The target is an antitoxin VbhA domain-containing protein from Hymenobacter, possibly one domain of it: MNTSHFNHMPQSLNDNQRQDWLRRQRTAENTLAIQAMGGTEANEETLHHFQRYVTGEITLAQAIAQVREQMAQEHAAFRQYLNRSSLT

The starting design is a 91-residue minibinder: MSELDKRLLKEFKKLGEKFDNYESFVAYVIRNLSPFLSNNAIQVILAEINEKVGKSDDPIKKAAEVFADWFSLLSDEKKEKVIKILEKLTS

Computed backbone of the complex, before any changes:
């Protein structure tokens, strides 16, 4: 795995677009570095997700909302299992 | 905000006080609590923290607040387990 995980920034971007791309890229790179310090590896799905964020295909808020929904669904499924087996 | 959610926030803030910088604090939390989080959750939590600490006067406190908010989505049983771990780490 090399130090660049992301697609090249398009040369056609204006200054504002370039600054936004670079900001997202720095965020993604620092996130990967901290995750490695925490003893976890970014998997292929995670790296693909970061690439979509860096390119601007999804916003951070969109990514957060998707994962929060995932966690809420996992909690709901566990509650349904407990209710099916109810001891109340 | 539930009793357990208030305890989560309290314990994350207390743990954060042991660190000089938010990166070390965050990595330590991931090292000890990653079994409660999917890889995708770890990814977005860290990205959120990195975005928000750049706008904060107190990056460690901000990171603790973000962690507490995310862990509040867990079942009460898992929240209790997380709190027990945090209490041990801060003792």
């Amino acid at each position: 795995m090399n130090t660049s995980h992301f697609n090249h920034m398009p040369q056609s971007l204006n200054d504002n677009q370039r600054q936004d791309w670079l900001r997202r890229q720095r965020t993604a790179e620092n996130t990967l570095a901290i995750q490695a310090m925490g003893g976890t590896e970014a998997n292929e799905e995670t790296l693909h997700h970061f690439q979509r964020y860096v390119t601007g295909e999804i916003t951070l808020a969109q990514a957060i909302a998707q994962v929060r929904e995932q966690m809420a669904q996992e909690h709901a499924a566990f509650r349904q299992y407990l209710n099916r087996s109810s001891l109340t | 905000m539930s009793e357990l959610d208030k305890r989560l926030l309290k314990e994350f803030k207390k743990l954060g006080e042991k660190f000089d910088n938010y990166e070390s604090f965050v990595a330590y939390v991931i090292r000890n609590l990653s079994p409660f989080l999917s890889n995708n959750a770890i990814q977005v939590i860290l990205a959120e923290i990195n975005e928000k600490v750049g706008k904060s006067d107190d990056p460690i406190k901000k990171a603790a607040e973000v962690f507490a908010d995310w862990f509040s989505l867990l079942s009460d049983e898992k929240k209790e387990k997380v709190i027990k771990i945090l209490e041990k780490l801060t003792s």

The site is mostly helical. The binder's second helix meets target I34, M37 and G38, its third lies across T31, Q35, T46, F50, L60 and I64, and its fourth covers R68 and M71. Every structure and outcome here is computed, and none is measured.

Binder W70, in the fourth helix, rests against target I64, V67, R68 and M71. Does the W70Y mutant bind more tightly or more loosely than the starting design?

Neither; it is predicted to bind about as well, so the start remains the running best. Tyrosine keeps only the R68 contact, which suggests that the larger ring is not essential.

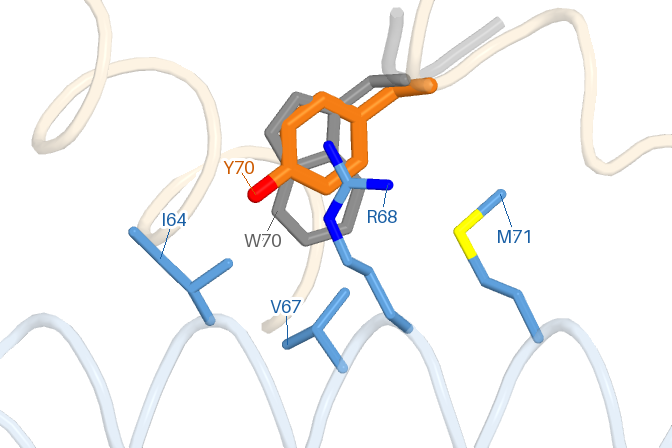
W70Y beside target I64, V67, R68 and M71, with the old side chain gray, the new one orange and the target's residues blue. The close-ups each come from a single predicted structure, whose polar contacts are dashed; some don't hold up in repeat predictions, and the text doesn't count them.

Binder I42, in the third helix, touches target Q35. Does I42T weaken or strengthen the association?

It does neither in the prediction. The smaller, more polar threonine only grazes target Q35 and T40, so close packing here probably contributes little.

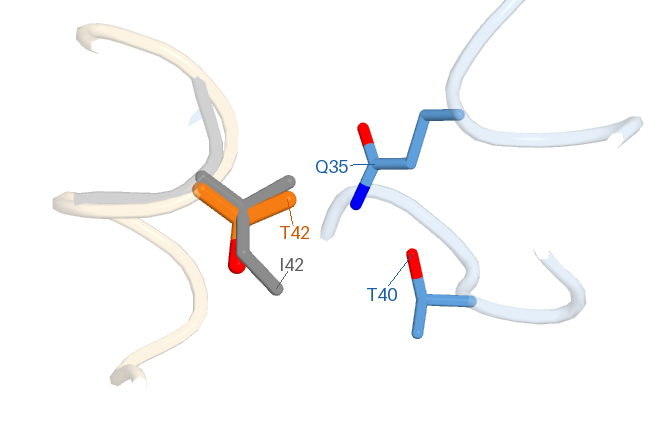
I42T near target Q35 and T40.

Binder E51, in the third helix, forms a salt bridge with target R23, hydrogen-bonds to T27 and Y53, and touches L60. With E51W, is binding predicted to drop?

No, it is predicted to stay level. Tryptophan retains only the L60 contact. The lost polar bonds may be worth little more than the bonds to water that replace them.

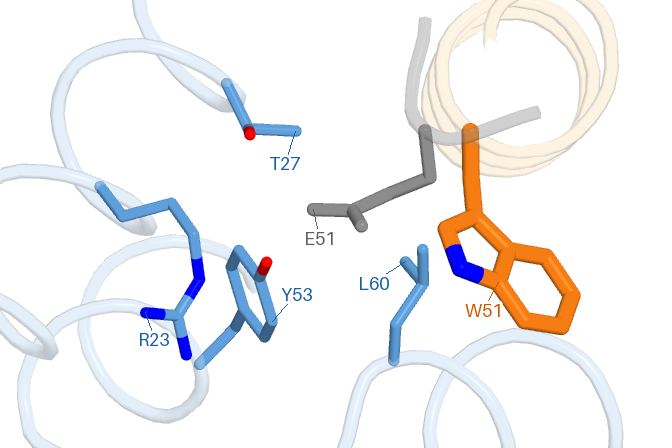
E51W among target R23, T27, Y53 and L60.

Binder S75 sits in a loop and just brushes target H75. After S75N, how well does the binder bind?

Probably about as well as before, by the prediction. Asparagine gains a backbone hydrogen bond with target H75 and touches F78, contacts that may be too peripheral to matter.

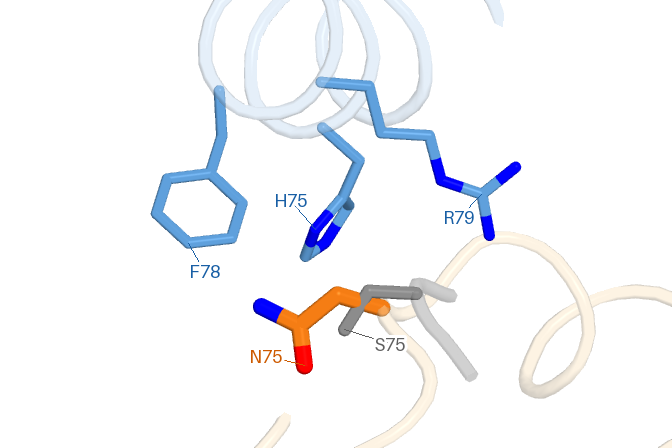
S75N with target H75, F78 and R79.

Binder E23, in the second helix, lies against target I34, while A41, in the third, skims V67 and M71. Does E23R/A41R bind more tightly or more loosely than the running best?

More loosely, the prediction says. The mutant cannot be placed reliably on the target, so its contacts are unknown. Crowding at position 41 or the added positive charge could be responsible, but neither substitution is tested alone.

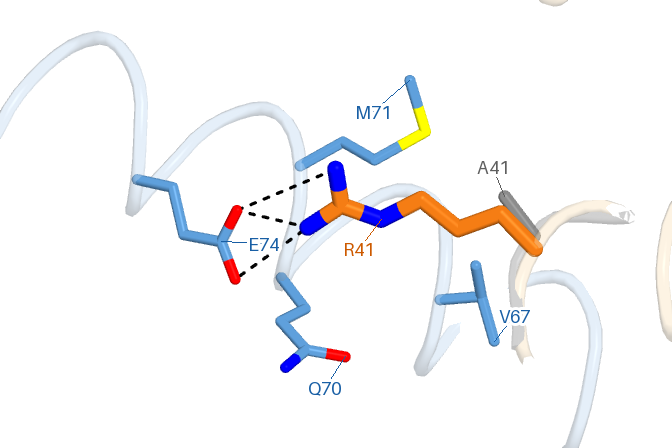
A41R near target V67, Q70, M71 and E74.

In the binder's third helix, V44 nestles against target A63, I64 and V67, and L46 against T31, I34 and Q35. Does V44E/L46P weaken or strengthen the association?

It greatly weakens the predicted association, and no dependable binding arrangement emerges. Glutamate would bring a charge to a nonpolar patch, and proline tends to break helices. Either or both could explain the loss.

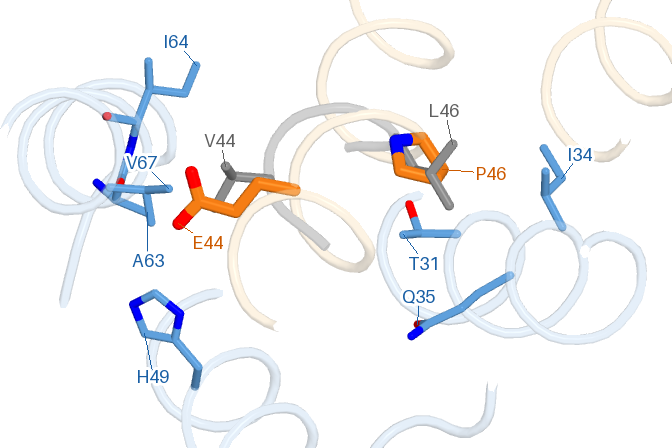
V44E/L46P laid onto the earlier design's pose, with target T31, I34, Q35, A63, I64 and V67.

Binder A27, in the second helix, contacts target M37. Assume A27D is introduced: is binding predicted to drop?

Yes, it is predicted to drop sharply. The modelled complex is too uncertain to give contacts, but a larger, charged side chain probably fits poorly where a methyl group meets methionine.

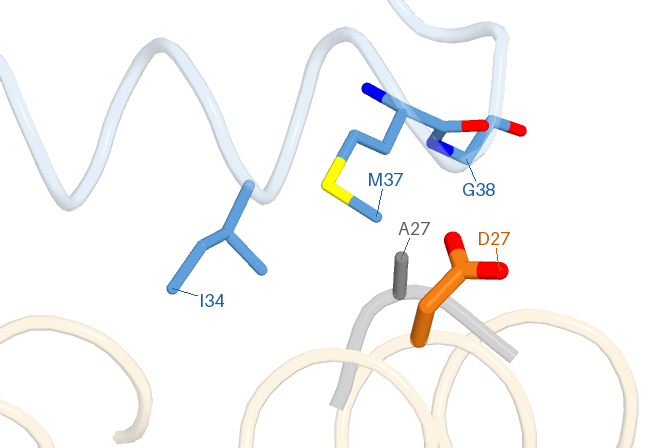
A27D beside target I34, M37 and G38.

Binder Y28, also in the second helix, has no consistent contact with the target. How well does the Y28E mutant bind?

About as well as before, according to the model. Glutamate makes no lasting contact either, which likely explains why a charge is tolerated here.

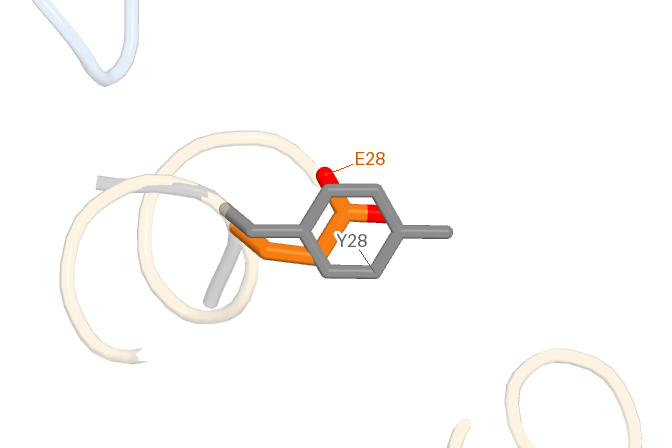
Y28E, with no target residue close enough to be drawn.

Back in the loop, binder S75 hardly reaches target H75. Does S75P make binding tighter or looser?

Neither; predicted binding is about the same. Proline settles against H75, and the loop seems to accommodate its rigid ring as readily as serine or asparagine.

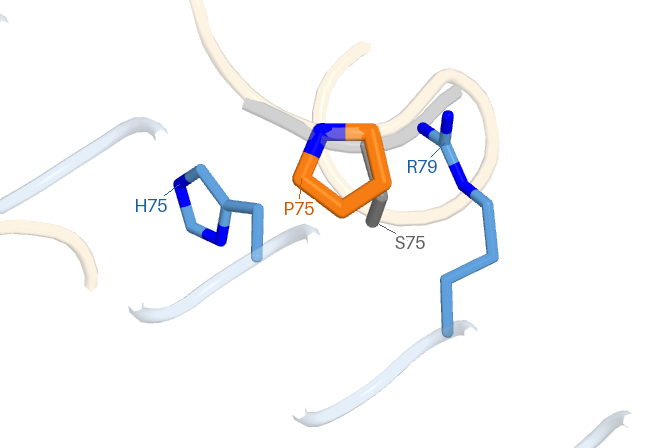
S75P near target H75 and R79.

Binder E23 leans on target I34 in the running best. Does E23P weaken or strengthen the association?

It is predicted to do neither. Proline gives up I34 and only brushes target M37, so the glutamate's contact appears dispensable.

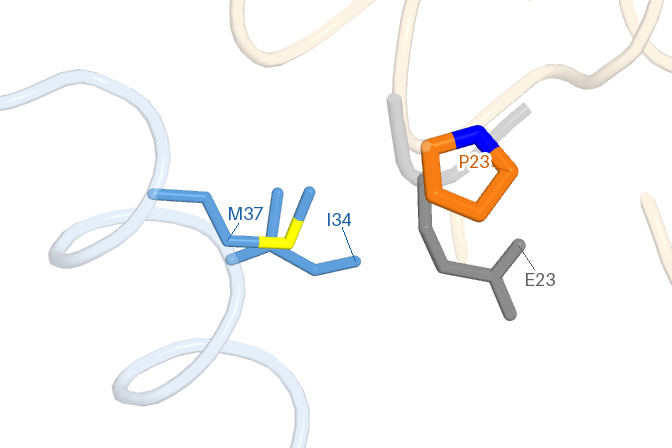
E23P with target I34 and M37.

Binder L46 covers target T31, I34 and Q35. If L46S is introduced, is binding predicted to drop?

No, it is expected to hold steady. Serine reaches only T31, and the contacts do not explain why losing the rest costs so little.

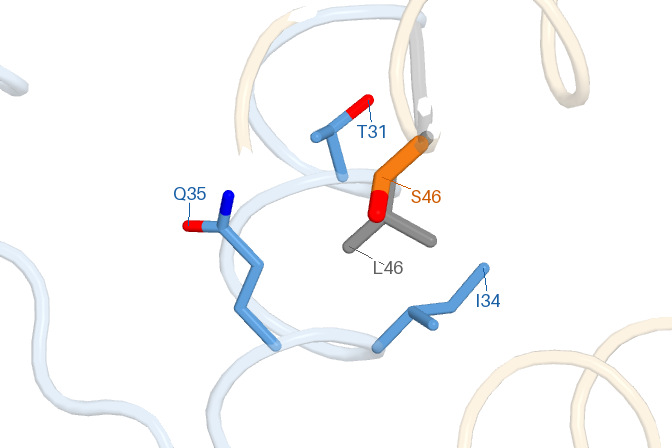
L46S beside target T31, I34 and Q35.

Binder Q43, in the third helix, presses against target T46, H49 and F50 and hydrogen-bonds to H49. After Q43A, how well does the binder bind?

Far better than before, by the prediction, and this mutant becomes the running best. Alanine touches only F50, but binder L37 now meets target M71, and binder N39 gains a backbone hydrogen bond with target Q35 and a contact with A42. The small side chain probably lets the helix seat more snugly.

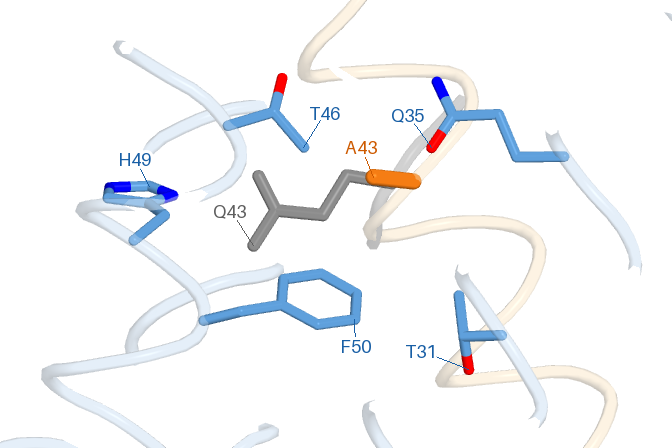
Q43A among target T31, Q35, T46, H49 and F50.

The binder's new A43 rests on target F50. Does A43F bind more tightly or more loosely than the running best?

Much more loosely in the prediction, so alanine stays. Phenylalanine touches target T31, T46 and F50, yet binder L37 loses target M71 and binder N39 loses its backbone bond with target Q35. Like glutamine, it seems to prop the surfaces apart.

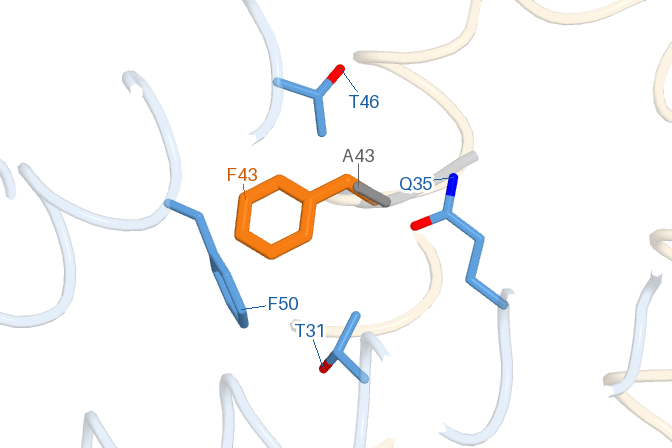
A43F among target T31, Q35, T46 and F50.

Binder R31, in the second helix, hydrogen-bonds to the backbone of target M37 and lies over G38. Does R31K weaken or strengthen the association?

It does neither, as modelled, and arginine is kept. Lysine preserves the charge but loses the bond and only skims G38, suggesting that the bond adds little.

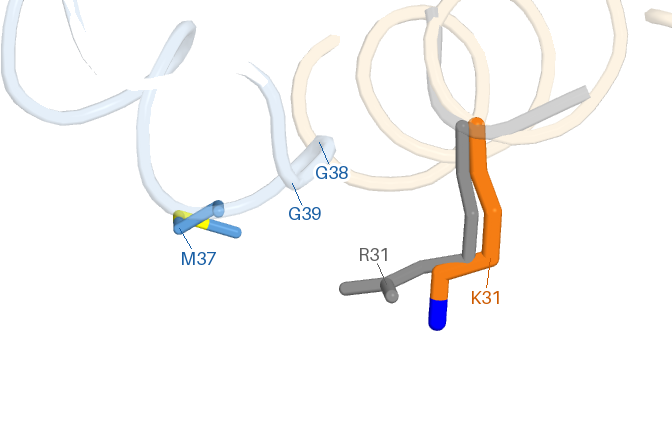
R31K near target M37, G38 and G39.

Binder N40, in the third helix, has a backbone hydrogen bond with target T46, and both touches and hydrogen-bonds to H49. Assume N40Y is introduced: is binding predicted to drop?

No, it is predicted to rise, and N40Y joins Q43A in the running best. Tyrosine keeps the backbone bond and spreads across target T46, H49, F50 and V67. Covering this largely nonpolar surface likely outweighs the lost bond to H49.

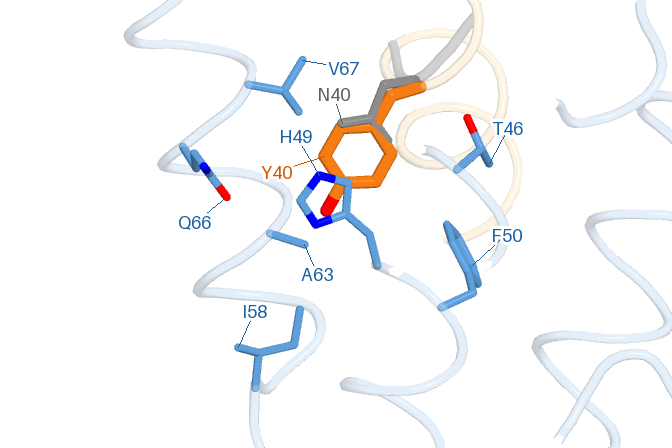
N40Y with target T46, H49, F50 and V67.

Binder Y40 now covers that patch, while A47, farther along the helix, fits against target T31, F50 and L60. After Y40F/A47F, how well does the binder bind?

Far less well, the model predicts, so neither substitution is kept. Binder F40 loses target F50, while F47 adds target T27 and Y53 to alanine's contacts. A ring at 47 may crowd the interface, but its effect cannot be separated from removing the hydroxyl at 40.

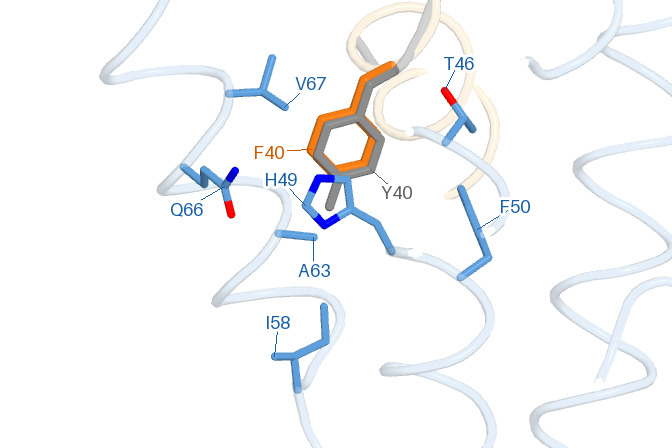
Y40F with target T46, H49, F50 and V67.

In the running best's third helix, L46 touches target I34 and Q35, and N50 hydrogen-bonds to target T31. Does L46I/N50I bind more tightly or more loosely?

More tightly, by the prediction, and both substitutions are kept. Binder I46 contacts target T31, I34 and Q35, and I50 contacts N30, T31 and I34. Binder V26 also picks up target I34, and binder E51 gains a hydrogen bond to target T27. The isoleucines plausibly form a continuous nonpolar surface over T31 and I34, though neither can be credited alone.

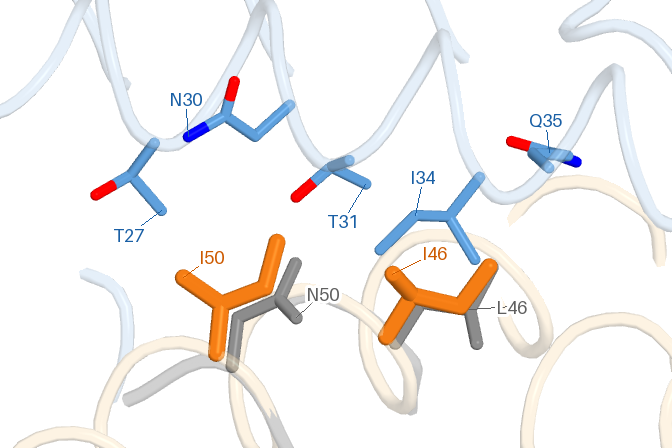
L46I/N50I beside target T27, N30, T31, I34 and Q35.

The best design overall carries N40Y/Q43A/L46I/N50I and is predicted to bind far better than the start: MSELDKRLLKEFKKLGEKFDNYESFVAYVIRNLSPFLSNYAIAVIIAEIIEKVGKSDDPIKKAAEVFADWFSLLSDEKKEKVIKILEKLTS

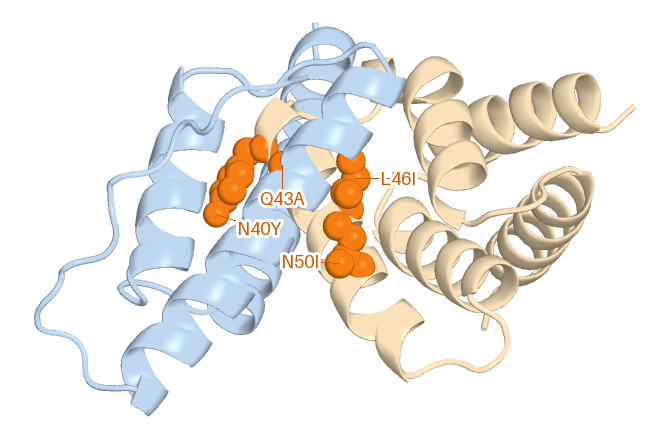
The final complex, with the target pale blue, the binder pale orange and the side chains that differ from the start as orange spheres.

Against this target, the predictions favor a closely seated third helix. That means a small alanine at binder position 43 facing target F50, tyrosine at 40 across target T46, H49, F50 and V67, and the isoleucine pair at 46 and 50 over target T31 and I34. The best design also keeps compact nonpolar residues at binder positions 27, 44 and 47, the hydrogen bonds of binder N39, and a salt bridge from binder D69 to target R68, though the last two go untested. Binder positions 23, 28, 31, 42, 51, 70 and 75 tolerate the single substitutions tried, without benefit.

The predictions argue against bulk at binder position 43 and aspartate at 27. They also disfavor E23R/A41R, V44E/L46P and Y40F/A47F, each judged only as a pair. Overall they favor side chains sized to the space available, even when a larger one would touch more of the target.